Substitutions at a Helical Interface with Ribosomal Protein uL23

The target is the large ribosomal subunit protein uL23 from the PVC group of bacteria, a protein that sits near the exit of the ribosome's peptide tunnel. The binder is a 79-residue helical miniprotein. No binding has been measured here: structures and outcomes alike are computed, and whether any of these designs really binds is unknown.

Target sequence: MKKDPYKVIENIVLTEKVVRMSERENKYVFRVHPRANKHDIKRAVEEIFGVTVLAVNTMRRKGKPKRERMINYGRTAAWKRAIVTLKEGEKIEIA

Starting design: PSEDERELLEAAKGMPPQDARQIRNAIRLLRSGKPMPPGIAEVQKNNLLRIIRRSPGMSRRTARRLMRRIRRIYRRAAQ

Predicted starting complex, target first:
Amino acid sequence: MKKDPYKVIENIVLTEKVVRMSERENKYVFRVHPRANKHDIKRAVEEIFGVTVLAVNTMRRKGKPKRERMINYGRTAAWKRAIVTLKEGEKIEIA
Amino acid sequence: PSEDERELLEAAKGMPPQDARQIRNAIRLLRSGKPMPPGIAEVQKNNLLRIIRRSPGMSRRTARRLMRRIRRIYRRAAQ
């Protein structure tokens, strides 16, 4: 049974650095479910955007420390970042 | 499918295969009724708008109409 792509791809990262990466290297950065594997991510991006994904690189991110006046109040939820490379000539308009 | 969606799908028939595929996939997902993350929905909308703006052989009047339909589709999906 096919997973819901919107449960795999949680958001897109749109910092200036990421926008330049998409323009120069055809790579795109997504926030994804921490339990998603590369195959899940590839399928989800292809389904959502109708593009061909050549590569997926993932990295886990611990949540940020919650701080107030230098006191650590735990962390935000863990998440996973995925860098997705598209087929030459295909793109997603992110800006 | 809605009239806006049908018109967009009809326009896709005259487009390069990559552009047509992106339009068809977007509409299929919209019709599924699954909740869209807002940032993803915005990117999908802008992606479709760009496809219309760069379409060869399309009159400015037709392009403006299709872009209004795209904006309306995504506005309704956000409700």
């Amino acid at each position: 049974m096919k997973k819901d792509p919107y449960k795999v791809i949680e958001n897109i990262v749109l910092t200036e650095k990421v926008v330049r990466m998409s323009e120069r290297e055809n790579k795109y950065v997504f926030r994804v479910h921490p339990r998603a594997n590369k195959h899940d991510i590839k399928r989800a991006v292809e389904e959502i955007f109708g593009v061909t994904v050549l590569a997926v690189n993932t990295m886990r991110r611990k949540g940020k420390p919650k701080r107030e006046r230098m006191i650590n109040y735990g962390r935000t939820a863990a998440w996973k970042r995925a860098i997705v490379t598209l087929k030459e000539g295909e793109k997603i308009e992110i800006a | 499918p809605s009239e806006d969606e049908r018109e967009l799908l009809e326009a896709a028939k005259g487009m390069p295969p990559q552009d047509a595929r992106q339009i068809r996939n977007a509409i299929r997902l919209l019709r599924s009724g699954k909740p869209m993350p807002p940032g993803i929905a915005e990117v999908q909308k802008n992606n479709l708008l760009r496809i219309i703006r760069r379409s060869p052989g399309m009159s400015r009047r037709t392009a403006r109409r299709l872009m209004r339909r795209i904006r309306r589709i995504y506005r309704r999906a956000a409700q």

The starting design lays its second and third helices, and the loop between them, against three stretches of the target: the strand around I9 to I12, the segment from E47 to V51, and the tail from E90 to I94. On helix 2, the binder's R21 pairs with the target's E90 and R28 with its E47, while Q22 and N25 hydrogen-bond to target backbone and L29 packs on Y6, E47 and I48. In the loop, K34 lies on D4, and M36 and P37 on Y6. On helix 3, I40 and V43 fill a greasy patch that includes I12 and F49, Q44 bonds to the backbone of I48, and N47 and R50 engage E93. This design is the first reference. Each trial alters the current reference, and only a variant predicted to be better replaces it.

Trial 1 combines L29I on helix 2 with N47S on helix 3. L29 packs on the target's Y6, E47 and I48; N47 packs on E93 and hydrogen-bonds to its backbone. The predicted effect on target engagement is a plain reduction relative to the reference, which stays. The binder settles in a different pose, with I29 on the target's L14 and S47 bonded to N11. Leucine's shape and asparagine's reach probably help hold the original arrangement, though the two changes cannot be separated.

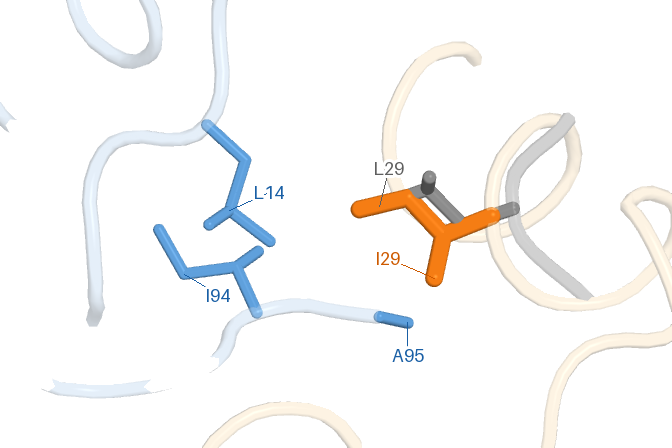
L29I in close-up, with the old binder laid onto the new pose; the old side chain is gray, the new one orange, and the target's L14, I94 and A95 blue. Throughout, dashed lines are the polar contacts of just the one model drawn; a bond that most other predictions lack is treated as absent in the text.

Trial 2 makes four substitutions: N25L, M36I, I40T and R50E. N25 bonds to the backbone of the target's E46 and E47, M36 packs on Y6, I40 sits among I9, N11, I12, F30 and F49, and R50 forms a salt bridge with E93. Computationally, this variant binds far less favorably than the reference, which is kept. No reliable placement on the target is predicted, so there are no new contacts to read. R50E sets acid against acid at E93, and I40T puts a smaller, more polar group in a greasy patch; either could contribute.

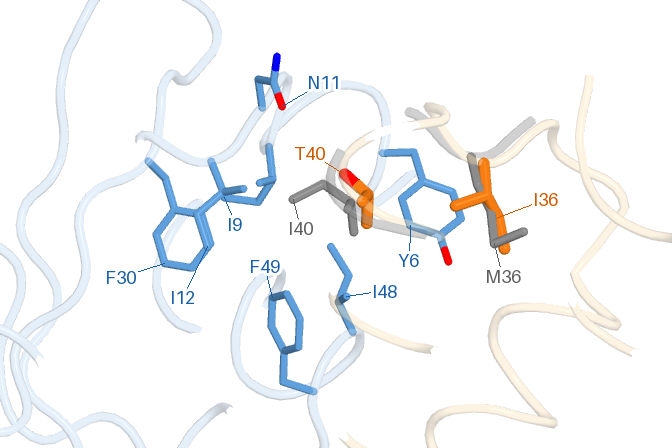
I40T and M36I, with the variant laid onto the earlier design's pose, near the target's Y6, I9, N11, I12, F30, I48 and F49.

Trial 3 substitutes two helix 2 residues, R21S and N25V. R21 pairs with the target's E90 and also bonds to the backbone of G50; N25 bonds to the backbone of E46 and E47 and packs on G50. In the modelled complex the variant binds much less favorably than the reference, which remains in place. The binder again has no dependable position. Serine cannot supply the positive charge that faces E90, and valine cannot make N25's side-chain hydrogen bonds, but the pair does not show which loss matters more.

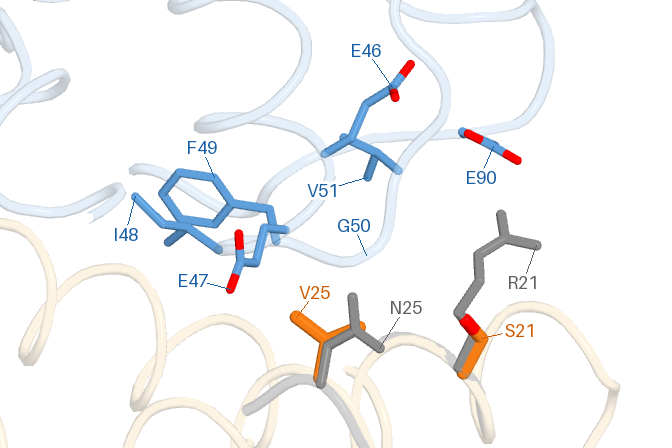
N25V and R21S, with the variant laid onto the earlier design's pose, near the target's E46, E47, I48, F49, G50, V51 and E90.

Trial 4 brings together Q22R, M36D, I40F and R50N. Q22 packs on the target's G50 and bonds to the backbone of K91; M36 packs on Y6, I40 in the greasy patch, and R50 against E93. Against the reference, the variant is predicted to lose heavily on affinity, and the reference is unchanged. The prediction does not settle on a binding pose. M36D replaces a greasy contact to Y6 with a charge, a likely cost, but the other three changes may weigh as much.

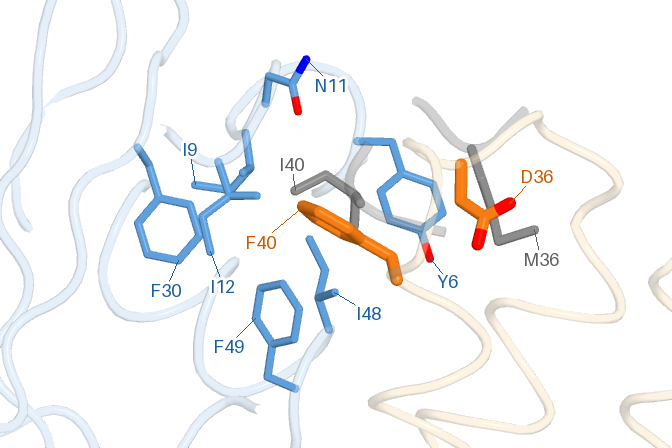
I40F and M36D in close-up, with the target's Y6, I9, N11, I12, F30, I48 and F49.

Trial 5 substitutes two neighbors on helix 3, I40E and V43W. I40 packs on the target's I9, N11, I12, F30 and F49, and V43 on I12 and F49. The predicted effect on target engagement is a large reduction relative to the reference, which carries on. No trustworthy interface is modelled. A buried negative charge at 40 and a much bulkier ring at 43 both look ill suited to a patch that held two mid-sized aliphatic side chains.

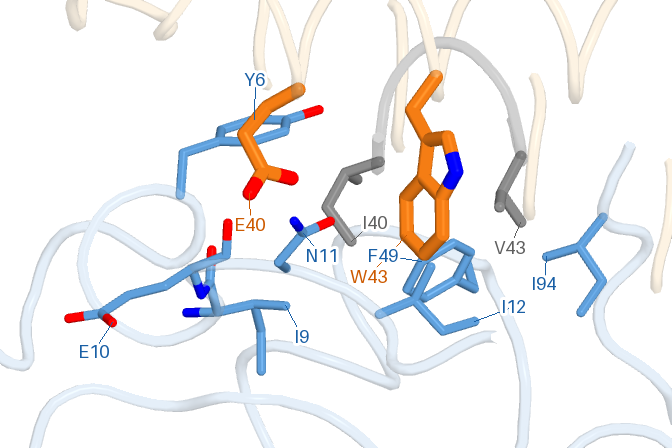
I40E and V43W in close-up, with the target's Y6, I9, E10, N11, I12, F49 and I94.

Trial 6 introduces R21L, L29R, G39L and Q44I. R21 pairs with the target's E90, L29 packs on Y6, E47 and I48, G39 comes only lightly near N11 and I12, and Q44 bonds to the backbone of I48. Computationally, the binder with these four changes fares far worse than the reference, which is retained. Its position on the target is too uncertain to interpret. The set removes a charge facing E90 and places another where leucine packed, a plausible but unproven cause.

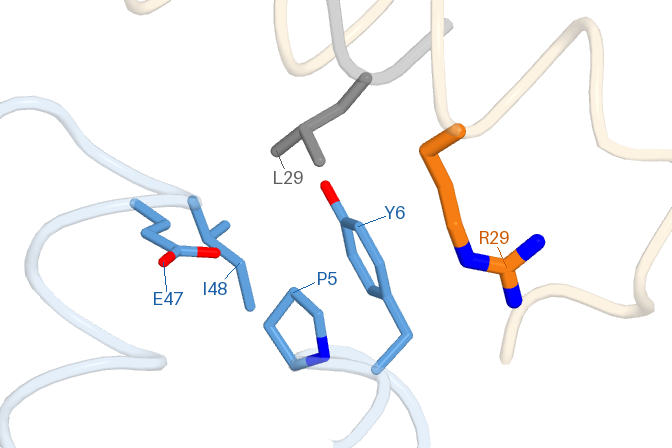
L29R in close-up, with the target's P5, Y6, E47 and I48.

Trial 7 pairs Q44A with R50M, both on helix 3. Q44 bonds to the backbone of the target's I48; R50 packs on E93 and forms a salt bridge with it. In the modelled complex the variant binds about as favorably as the reference, which stays. A44 only grazes F49, while M50 still packs on E93; N25 loses its backbone bonds to E46 and E47. Methionine's long, flexible chain may preserve enough packing to offset the lost charge.

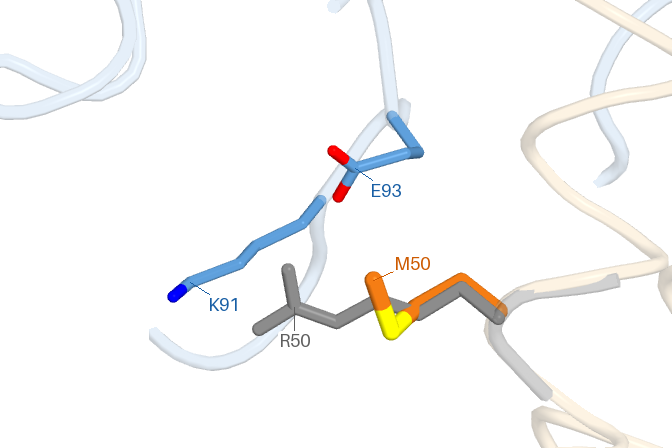
R50M in close-up, with the target's K91 and E93.

Trial 8 tests I40L with Q44M. I40 packs across the target's I9, N11, I12, F30 and F49, and Q44 bonds to the backbone of I48. Against the reference, the variant ties on predicted affinity, and the reference is not replaced. L40 now packs on Y6 and I9, and M44 on I48 and F49, while the salt bridge from R50 to E93 disappears. Both new side chains are greasy, which probably suits these surroundings.

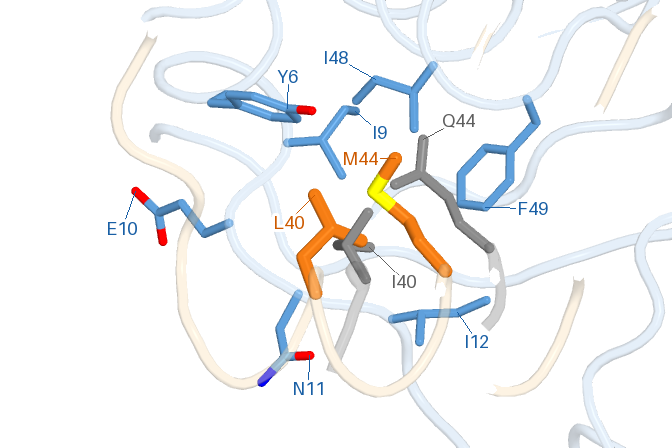
I40L and Q44M in close-up, with the target's Y6, I9, E10, N11, I12, I48 and F49.

Trial 9 applies R28Q, L29W, M36Y and N47K. R28 forms a salt bridge with the target's E47, L29 packs on Y6, E47 and I48, M36 packs on Y6, and N47 bonds to the backbone of E93. The predicted effect on target engagement is a large reduction relative to the reference, which still stands. The model finds no well-defined complex. Two large aromatic rings arrive where slimmer side chains packed, so crowding is a reasonable suspicion.

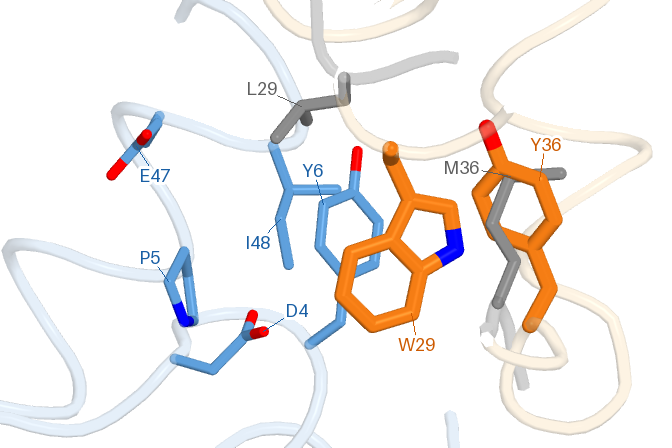
L29W and M36Y in close-up, with the target's D4, P5, Y6, E47 and I48.

Trial 10 groups R21Y, L29M, M36Q and I40L. R21 pairs with the target's E90, L29 and M36 both pack on Y6, and I40 fills the greasy patch. Computationally, this binder does much worse than the reference, which is kept. Its pose cannot be assigned with confidence. Since I40L also occurs in the level result of trial 8, the loss more likely comes from the other changes, among them the removal of the charge facing E90.

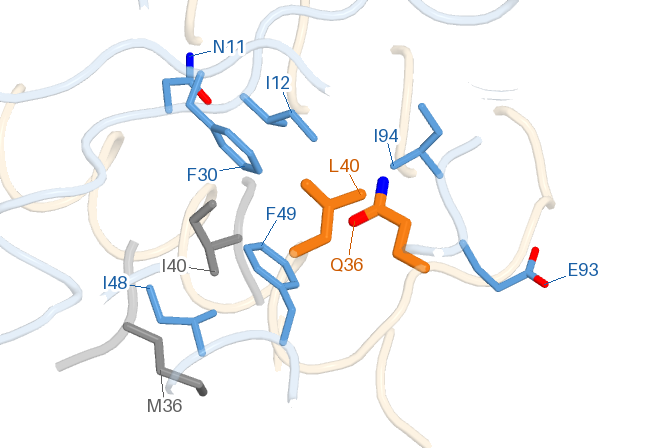
I40L and M36Q in close-up, with the target's N11, I12, F30, I48, F49, E93 and I94.

Trial 11 makes a single substitution, N25A, in the middle of helix 2. N25 bonds to the backbone of the target's E46 and E47 and packs on G50. In the modelled complex the variant binds far more favorably than the reference, so N25A is carried forward. A25 touches E47 through G50 only lightly, Q22 gains a bond to the backbone of F49, and R28 loses its salt bridge with E47. The contact count does not explain the gain; a small, helix-favoring residue that buries no polar group is one possible reason.

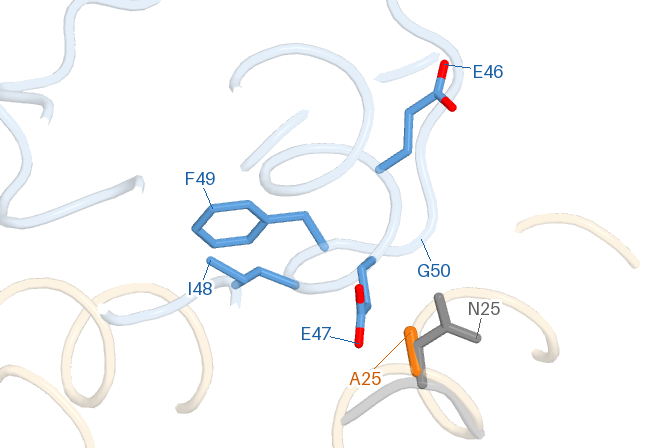
N25A in close-up, with the target's E46, E47, I48, F49 and G50.

Trial 12 adds E5Y on helix 1 and K34L in the loop. E5 has no steady contact with the target, whereas K34 packs on D4 and Y6. Against the reference, the variant wins plainly on predicted affinity, and both changes are carried forward. L34 packs on the same two residues, Y5 remains clear of the target, and V43 gives up its contact with I94. Leucine may suit the ring of Y6 better than lysine does, but the share owed to E5Y is unknown.

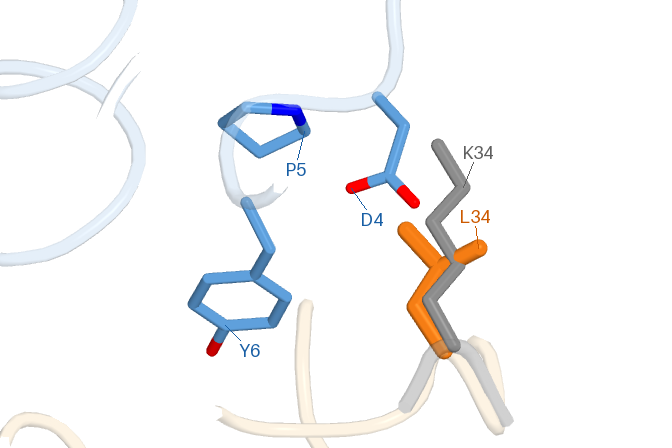
K34L in close-up, with the target's D4, P5 and Y6.

Trial 13 combines G39Q and R54D on helix 3 with M67R and A78Q on helix 4. G39 only brushes the target's N11 and I12, R54 lies near the like-charged K91, and the other two do not touch the target. The predicted effect on target engagement is a plain improvement relative to the reference, so all four are carried forward. Q39 bonds to N11 and packs on N11 and I12, while D54 makes no steady contact. The new polar contact and the relief of repulsion at K91 may both help; the trial cannot divide the credit.

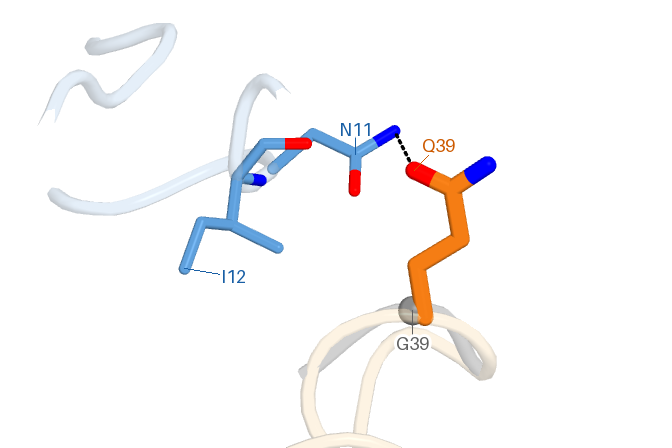
G39Q in close-up, with the target's N11 and I12.

Trial 14 makes one substitution in the loop, P35G. P35 makes only slight contact with the target's Y6. Computationally, the variant binds comparably to the reference, which stays. G35 keeps the same slight contact, and a position that contributes so little probably has little to lose.

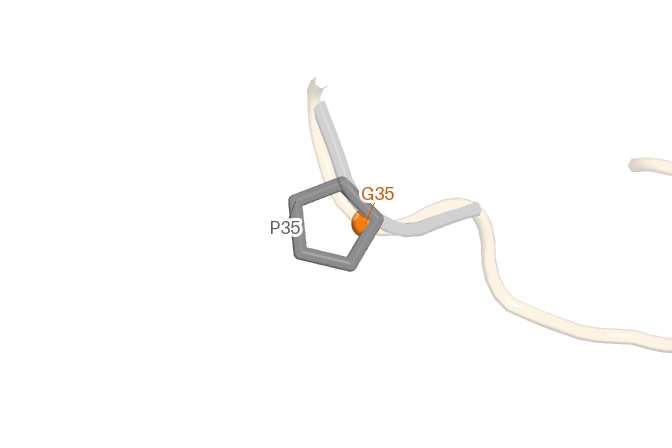
P35G in close-up, with no target residue close enough to be drawn.

Trial 15 pairs Q18R on helix 2 with P35Y. Q18 packs on the target's E90, and P35 lies at the margin of Y6. In the modelled complex the variant binds about as favorably as the reference, which remains. R18 bonds to the backbone of G89, and Y35 makes no more of Y6 than proline did. L29 gains packing on Y6 while V43 loses L14, so the exchanges may simply balance.

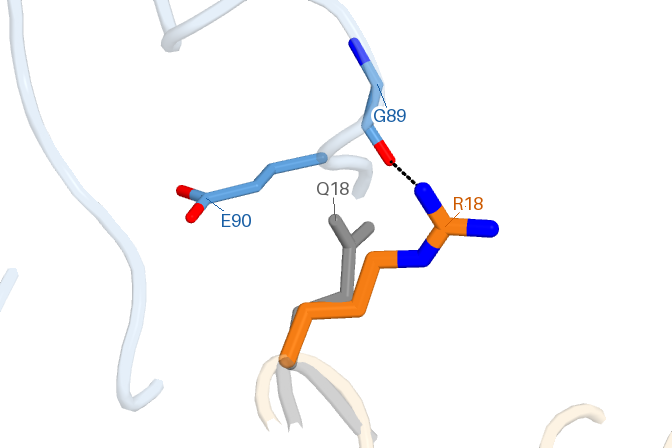
Q18R in close-up, with the target's G89 and E90.

Trial 16 substitutes K13E on helix 1 and D19S on helix 2. Neither K13 nor D19 has a steady contact with the target. Against the reference, the variant ties on predicted affinity, and nothing is carried forward. E13 and S19 also stay clear of the target, and R21 gains packing on V51. Distance from the interface is the likely reason for so small an effect.

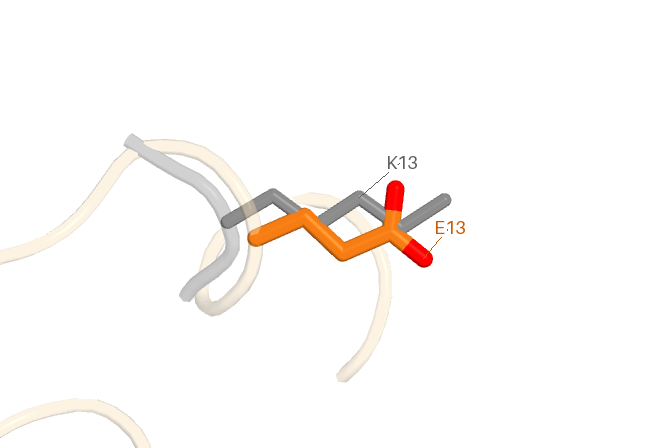
K13E in close-up, with no target residue close enough to be drawn.

Trial 17 makes four substitutions: D4E, A25N, M36K and R60P. In the binder, D4 and R60 do not touch the target, A25 touches E47 through G50 lightly, and M36 packs on Y6. The predicted effect on target engagement is a large reduction relative to the reference, which is unchanged. N25 regains its backbone bonds to E46 and E47, and K36 still packs on Y6, so the contacts do not explain the loss. Proline often disturbs a helix, which makes R60P one suspect among four.

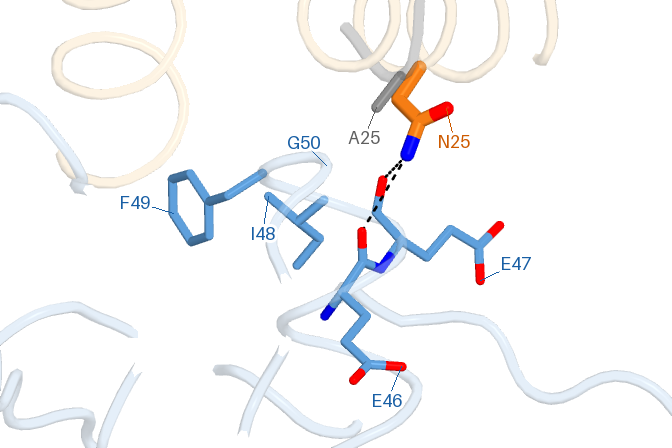
A25N in close-up, with the target's E46, E47, I48, F49 and G50.

Trial 18 tests I40Y alone. In the current reference, I40 packs on the target's N11 and I12. Computationally, the variant binds less favorably than the reference, by a plain margin, and the reference holds. Y40 packs on Y6, I9 and I12 and bonds to the backbone of I9, but Q18 loses E90, V43 loses L14 and Q44 loses its packing on I48. The larger ring probably gains its own contacts at its neighbors' expense.

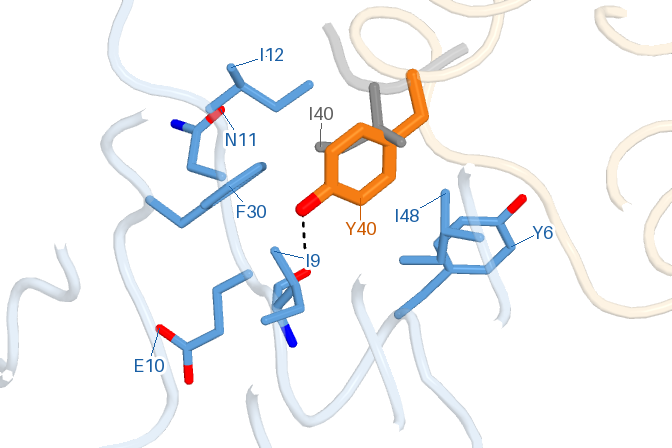
I40Y in close-up, with the target's Y6, I9, E10, N11, I12, F30 and I48.

Trial 19 joins L34A in the loop with N46S on helix 3. L34 packs on the target's D4 and Y6, and N46 lightly meets E93. In the modelled complex the variant binds about as favorably as the reference, which is kept. A34 still packs on Y6 but not D4, S46 keeps the light contact, L29 gains P5, and Q44 loses its packing on I48. The retained contact with Y6 may be why so little changes.

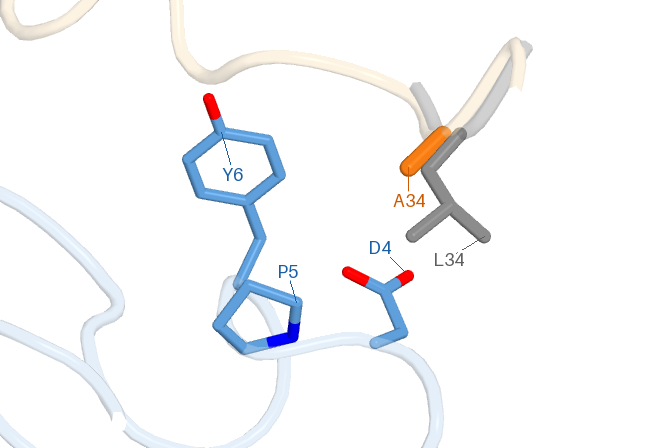
L34A in close-up, with the target's D4, P5 and Y6.

The overall best is therefore the design from trial 13, which carries N25A, E5Y, K34L, G39Q, R54D, M67R and A78Q. It is predicted to bind far better than the starting design, in a confidently modelled pose.

Best design: PSEDYRELLEAAKGMPPQDARQIRAAIRLLRSGLPMPPQIAEVQKNNLLRIIRDSPGMSRRTARRLRRRIRRIYRRAQQ

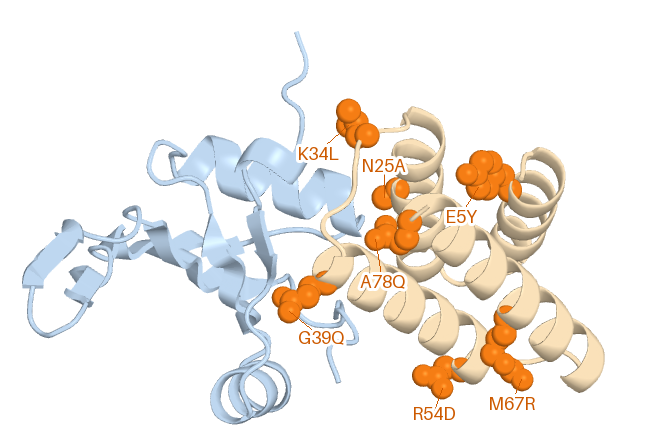
The whole final complex, with the target pale blue, the binder pale orange, and the side chains that differ from the start shown as orange spheres.

What the predictions favor on this target is a greasy core with selective polar contacts around it. At the core, position 40 wants a mid-sized aliphatic side chain: tyrosine alone is worse, leucine is level in one pairing, and threonine, phenylalanine and glutamate appear only in failing combinations. Valine at 43 and leucine at 29 serve the same surface, and no replacement tried at either improves the prediction, though none was tested alone. M36 packs on the target's Y6, and all its replacements fall in strongly unfavorable sets. Position 34 also meets Y6; leucine is favored there over lysine, and alanine appears tolerated, each judged alongside another change.

At the rim, an arginine at 21 suits the acidic E90, and a glutamine at 22 and an asparagine at 47 reach target backbone; their replacements do poorly, always in company. Glutamine at 39 adds a contact with N11. Position 44 is more forgiving, since alanine and methionine both occur in level results, and methionine at 50 is likewise tolerated in one pairing. Position 25 favors small alanine, the clearest single-substitution gain, even though asparagine makes more hydrogen bonds. The things to avoid are charge or excess bulk in the greasy patch, acid facing E90 or E93, and positive charge crowding K91 without a compensating contact. Counting contacts alone is a poor guide here.